# Exploring the interface of a minibinder and a winged helix-turn-helix domain

The target is a winged helix-turn-helix domain-containing protein from Parvibaculum sp.

Target sequence: MRQEERYWDHILAVLIVRGGTAPAGDVIAAVARRAGLTAADMRPTNADGRPKYKCHIEAAKQYLRHSGLVVSSGRGTWSITSKGKSSYPLSGKRHIAIKRSGNAHWY

Starting binder: LEDLIALARSDGAADELTSEQKDRVYDAFKENPAEARRFLARVKEAVRRAPPGSAERRRLKDLLRVTKNAKDFIREYFPDQ

Modelled complex:
Amino acid sequence: MRQEERYWDHILAVLIVRGGTAPAGDVIAAVARRAGLTAADMRPTNADGRPKYKCHIEAAKQYLRHSGLVVSSGRGTWSITSKGKSSYPLSGKRHIAIKRSGNAHWY
Amino acid sequence: LEDLIALARSDGAADELTSEQKDRVYDAFKENPAEARRFLARVKEAVRRAPPGSAERRRLKDLLRVTKNAKDFIREYFPDQ
């Protein structure tokens, strides 16, 4: 299972529970907790010092945004779209998502 | 996108890009990959020229990371670019 794919439903669920919109930092923190990330999972950083797990969650958000399920809604917030609400949960469905071509290395 | 390089050079600029600014970088690789790759080259050059240890260099490295991640994201999910 790809790291970013594990976060898709968590992002949607967090946004739904929080009334459809929430600050990006709050979504990332809640997603990390829902995914069961340990301190060891959160410790690795990129060369610039930023935690890799946050970059993975942001990549997952970009997938959802390019699929029409999430938008950036100003003031640092993310929002779920109507399509996102009707598509949740993505797991267990035949998802017509953007096809992944191979393994990517995220910086 | 040139405004993002200029912003990183500004005194008092925020240490992280906003979600909206990151979205703009990702959109650029999807919509105009040739221009986005030229932007990546300019960000790399800006990092090289920034004073070592400076806040400017740290902010430019963050922009570089986001830009590389956007390139890799589009290559992974939109490979016919």

All structures and effects described here are computed predictions of the binding interface, not measurements.

## Around target R50 and W78

Problem: What do the replacements R65L and N69A do in the binder's helix 4?

Solution: The pair is predicted to be deleterious, so the starting design remains the template. L65 still lies against the target's N46–R50 loop but cannot keep arginine's salt bridge to target D48. A69 gives up a faint contact with target C55, and binder E16 loses target R50. No single loss can be blamed.

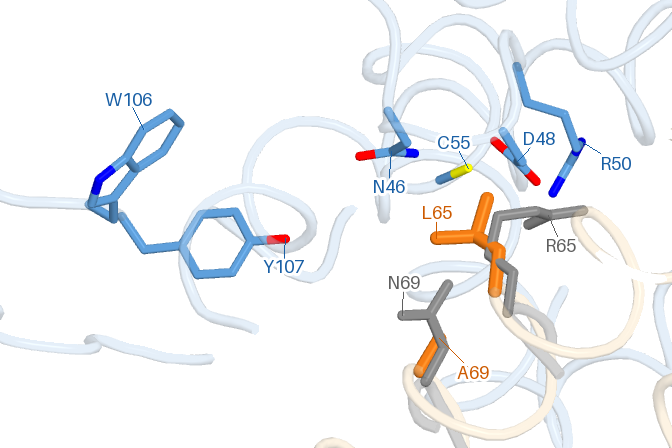
R65L and N69A near target D48, R50 and C55, with old side chains gray, new ones orange and target residues blue. Throughout, dashed lines are the polar contacts of just the one model drawn; the discussion ignores those that don't recur across predictions.

Problem: How does the binder fare with S19D, in helix 2, and R65G?

Solution: This step is predicted to be neutral, and the template stays. Aspartate keeps serine's hydrogen bond to target W78. Glycine only grazes target D48 and R50, suggesting that the salt bridge from binder R65 is dispensable.

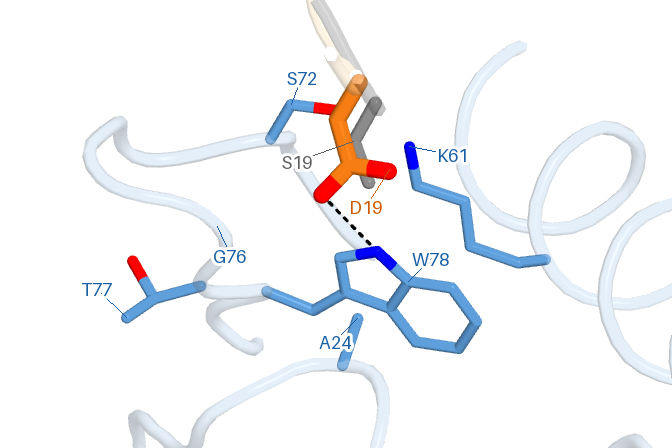
S19D beside target W78, K61 and S72.

Problem: What happens when helix 2 takes S19M and E20L?

Solution: The prediction is strongly deleterious, and the binder can no longer be placed reliably. In the template, S19 hydrogen-bonds to target W78, and E20 to the backbone of target G74. Hydrophobic side chains are poor substitutes for these polar partners, which may explain the result.

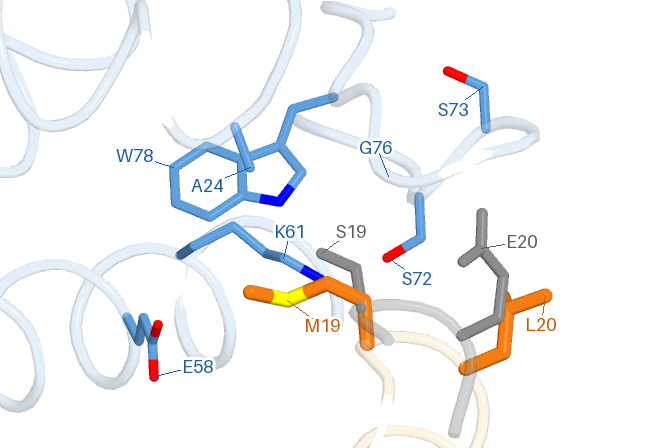
S19M and E20L near target S72, S73 and W78.

## Helix 4, the tail and their neighbors

Problem: Can helix 4 accommodate R65W and Y77L?

Solution: Together they are predicted to be highly damaging, leaving the binding mode uncertain. The template's Y77 rests against target Y63 and I98 and hydrogen-bonds to target E4. Leucine has neither ring nor hydroxyl, though the bulky tryptophan replacing R65 could also be responsible.

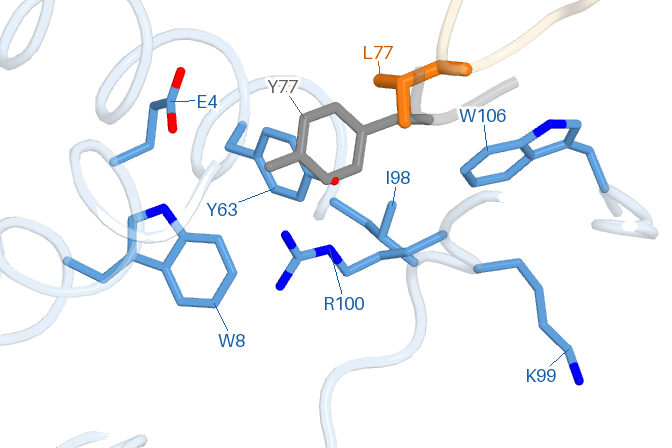
Y77L near target E4, Y63 and I98.

Problem: What follows from K68A in helix 4 and P79A in the tail?

Solution: A large deleterious effect is predicted. Binder position 68 has no lasting target contact either way, and A79 merely loses proline's contact with target S101. The contacts do not explain so large a drop.

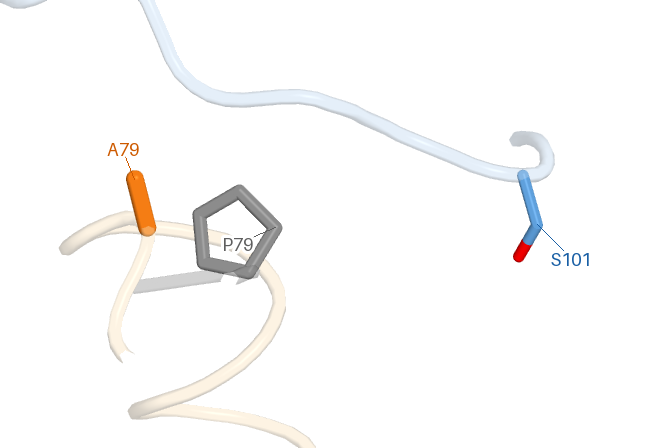
P79A beside target S101.

Problem: How do N69D and E76Y affect helix 4?

Solution: They are predicted to be beneficial, and both enter the template. Binder position 76 trades a salt bridge with target R100 for a hydrogen bond to target R94, while D69 brushes target M1 and C55. Binder K30 loses touch with target H66. Either replacement could supply the gain.

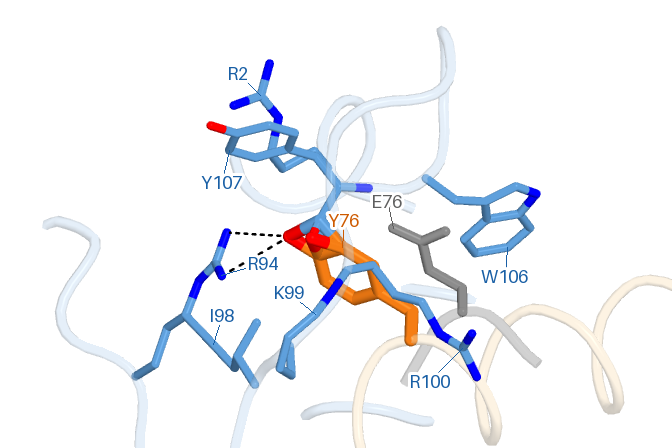
E76Y near target R2, R94 and R100.

Problem: What if Y26V in helix 2 accompanies F78I in the tail?

Solution: The step is predicted to be severely damaging. V26 still touches target Q62, and I78 still touches target H66, but binder Y77 loses a hydrogen bond it now makes to target E5. Smaller, branched side chains may cover these surfaces less well than flat rings.

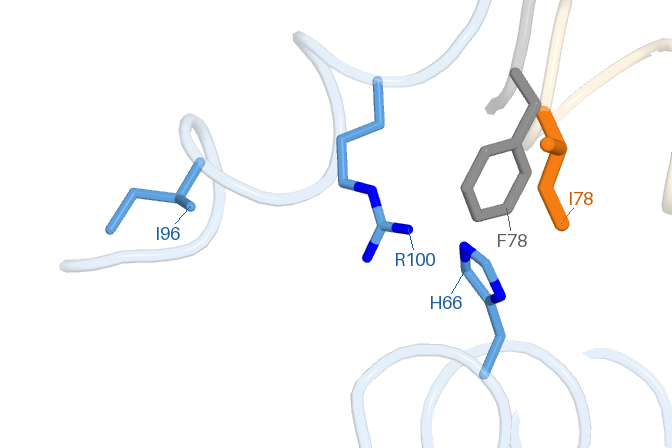
F78I near target H66, I96 and R100.

Problem: What is the effect of S19L and Y77M, in helices 2 and 4?

Solution: These are predicted to be strongly deleterious, and no dependable complex emerges. Leucine cannot offer serine's hydrogen bond to target W78, nor methionine tyrosine's to target E5. Both losses are plausible causes.

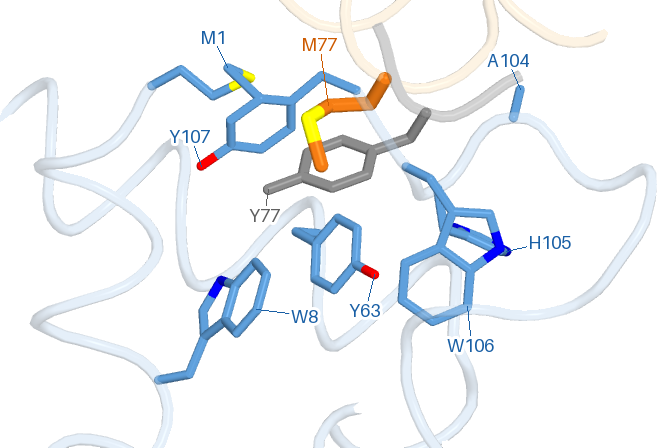
Y77M near target W8, Y63 and W106.

## The edges and center of the binding face

Problem: How does the binder respond to E16V, in a loop, and K61R, in helix 4?

Solution: The combination is predicted to be damaging. V16 gives up glutamate's salt bridge and packing with target R50, while binder position 61 only skims target D48 before and after. Leaving R50 without that acidic partner is the likelier cost.

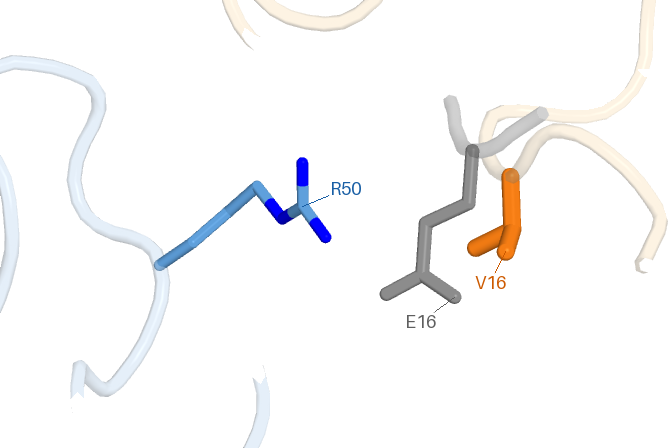
E16V beside target R50.

Problem: What do K61P and Y76L do to helix 4?

Solution: The predicted effect is severely deleterious. L76 touches target R2 but drops the hydrogen bond to target R94, and binder Y77 loses its bond to target E5. P61 loses a faint contact with target D48 and, lacking a backbone NH, may also distort the helix.

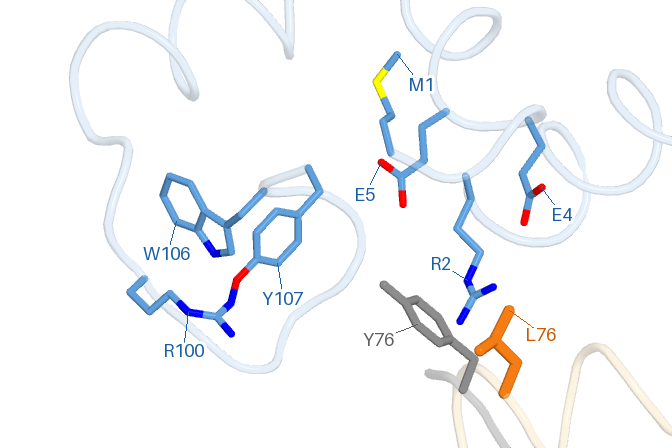
Y76L near target R2, E4 and E5.

Problem: How do Y77F and P79R play out where helix 4 meets the tail?

Solution: They are predicted to be highly damaging. F77 keeps a ring against target Y63, and its backbone bonds to target R100, but the hydrogen bond to target E5 disappears. R79, like proline, only grazes R100, and binder F78 loses target H66. The tyrosine hydroxyl may matter, although it is not tested alone.

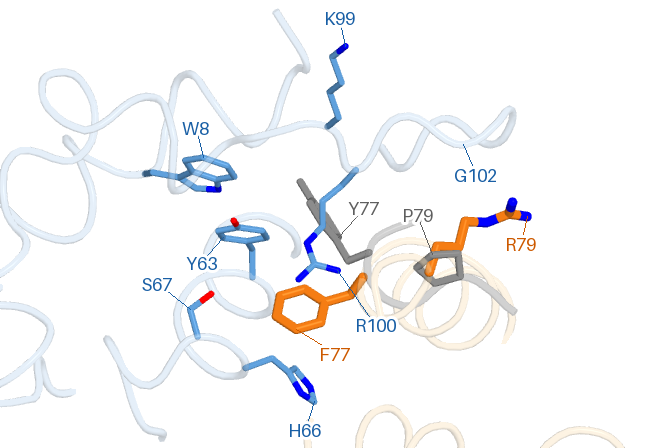
Y77F and P79R near target Y63, H66 and R100.

Problem: What comes of R38A in helix 3 and D72S in helix 4?

Solution: This pair is predicted to be advantageous and joins the template. Binder D72 only brushes target M1, whereas S72 hydrogen-bonds to target R2 through both side chain and backbone. Binder position 38 makes no persistent target contact, so serine is the more likely source of the gain.

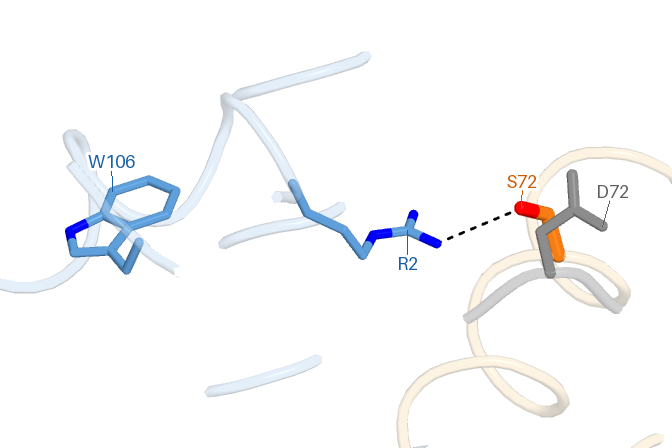
D72S near target R2 and W106.

Problem: Is there room for D23E in helix 2 and Y76W in helix 4?

Solution: The step is predicted to be strongly deleterious, with no trustworthy placement of the binder. The template's D23 forms salt bridges with target K61 and R65 and hydrogen bonds with target Q62 and S72. Glutamate's extra carbon could upset this network, or tryptophan could crowd target M1 and R2, where Y76 now rests.

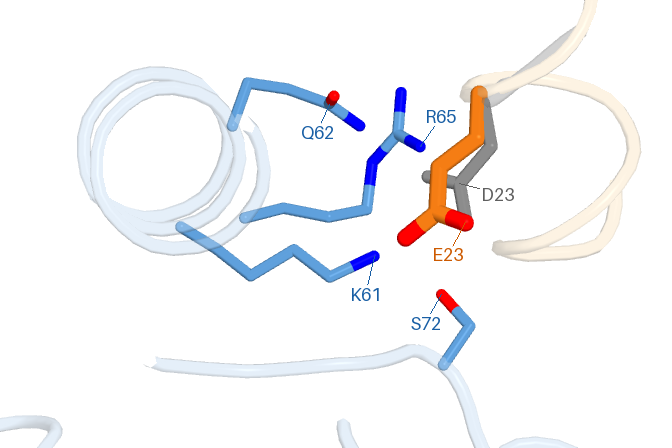
D23E laid onto the earlier design's pose, among target K61, Q62, R65 and S72.

## The target's charged patches

Problem: What happens with D62V and R65G in helix 4?

Solution: A beneficial effect is predicted, and both replacements carry forward. Binder D62 sits near the like-charged target D48, and binder R65 near the like-charged target R50. Afterward, V62 and V66 nestle against R50, the G65 backbone hydrogen-bonds to it, and D69 takes over from E16 as its salt-bridge partner. Since R65G is neutral alongside S19D, the gain may depend on valine or on the combination.

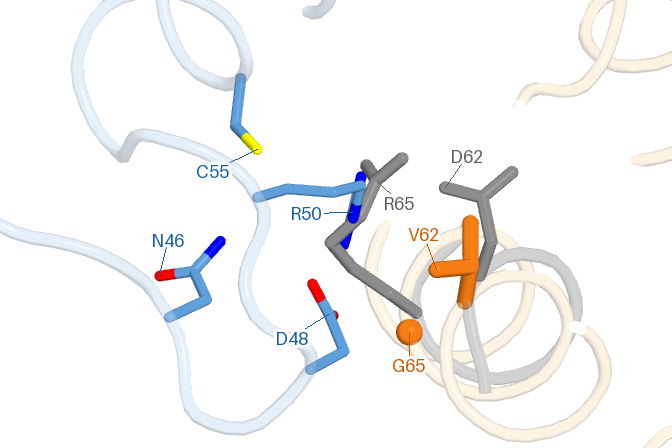
R65G and D62V near target N46, D48 and R50.

Problem: How do G12S, in a loop, and D69E, in helix 4, compare with the template?

Solution: They are predicted to be tolerated, without a gain, and are not kept. Binder position 12 stays clear of the target. E69 retains the salt bridge to target R50 and adds a hydrogen bond to target N46, but approaches the negative target D48, while binder G65 and V66 lose R50. These changes may cancel.

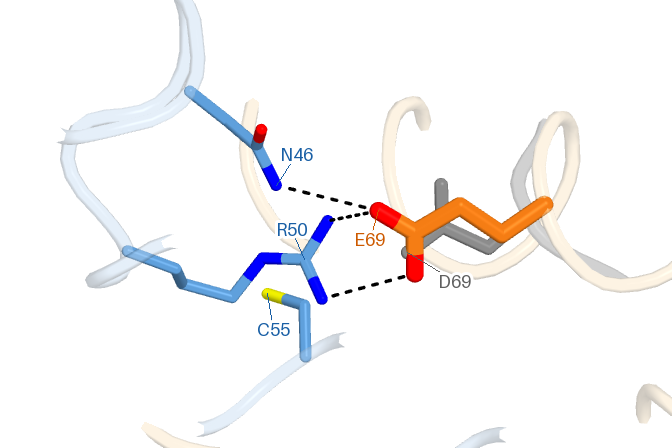
D69E near target N46, R50 and C55.

Problem: What results from K22E in helix 2 and Y76R in helix 4?

Solution: The replacements are predicted to be deleterious. E22 turns a salt bridge with target E58 into a meeting of like charges. R76 gains a salt bridge to target E4 but gives up tyrosine's packing against target R2 and K99. The repulsion and lost packing probably outweigh the new bridge.

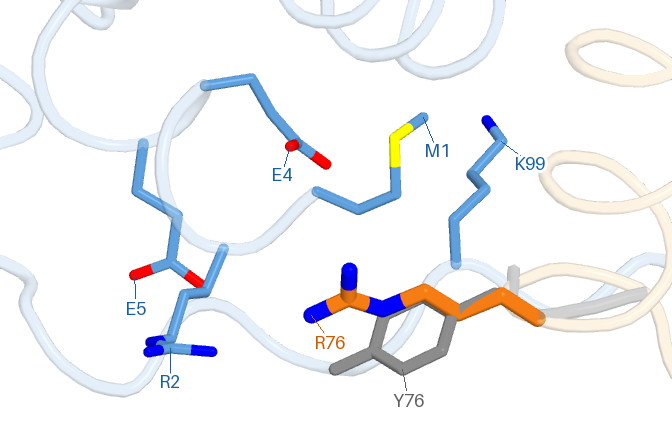
Y76R near target R2, E4 and K99.

## What this target wants from a binder

The best design carries R38A, D62V, R65G, N69D, D72S and E76Y. It is predicted to be far better than the start, with a confidently modelled interface.

Final binder: LEDLIALARSDGAADELTSEQKDRVYDAFKENPAEARAFLARVKEAVRRAPPGSAERRRLKVLLGVTKDAKSFIRYYFPDQ

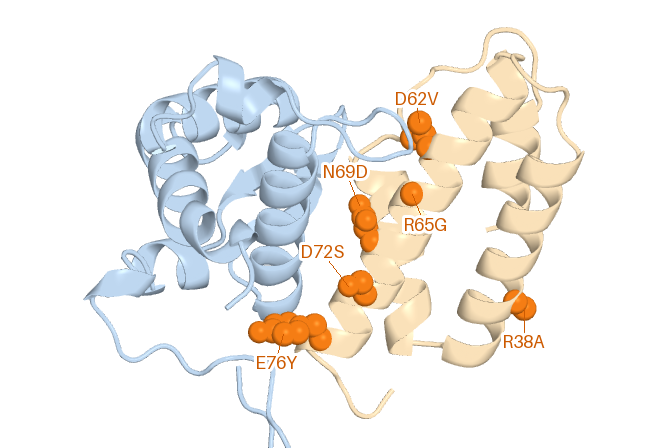
The final complex, with the target pale blue, the binder pale orange and side chains that differ from the start as orange spheres.

On the binder's helix 2, the predictions favor polar partners: a small hydrogen-bonding residue at 19 for target W78, E20 for the backbone of target G74, and K22 opposite target E58. Binder D23 sits between target K61 and R65, with binder D27 also pairing with the latter.

Around target R50, they favor binder valines at 62 and 66, glycine at 65 and an acid at 69. Elsewhere they favor binder rings: Y26, F73 and F78 along target Q62, Y63 and H66, Y76 against target R2 and K99, and Y77 reaching target E4 and E5 with its hydroxyl.

Because replacements come in pairs, individual blame remains uncertain. Still, the predictions argue against hydrophobic side chains at binder positions 19 and 20, lengthening D23, replacing the interface aromatics or P79, putting proline in helix 4, and placing like charges face to face.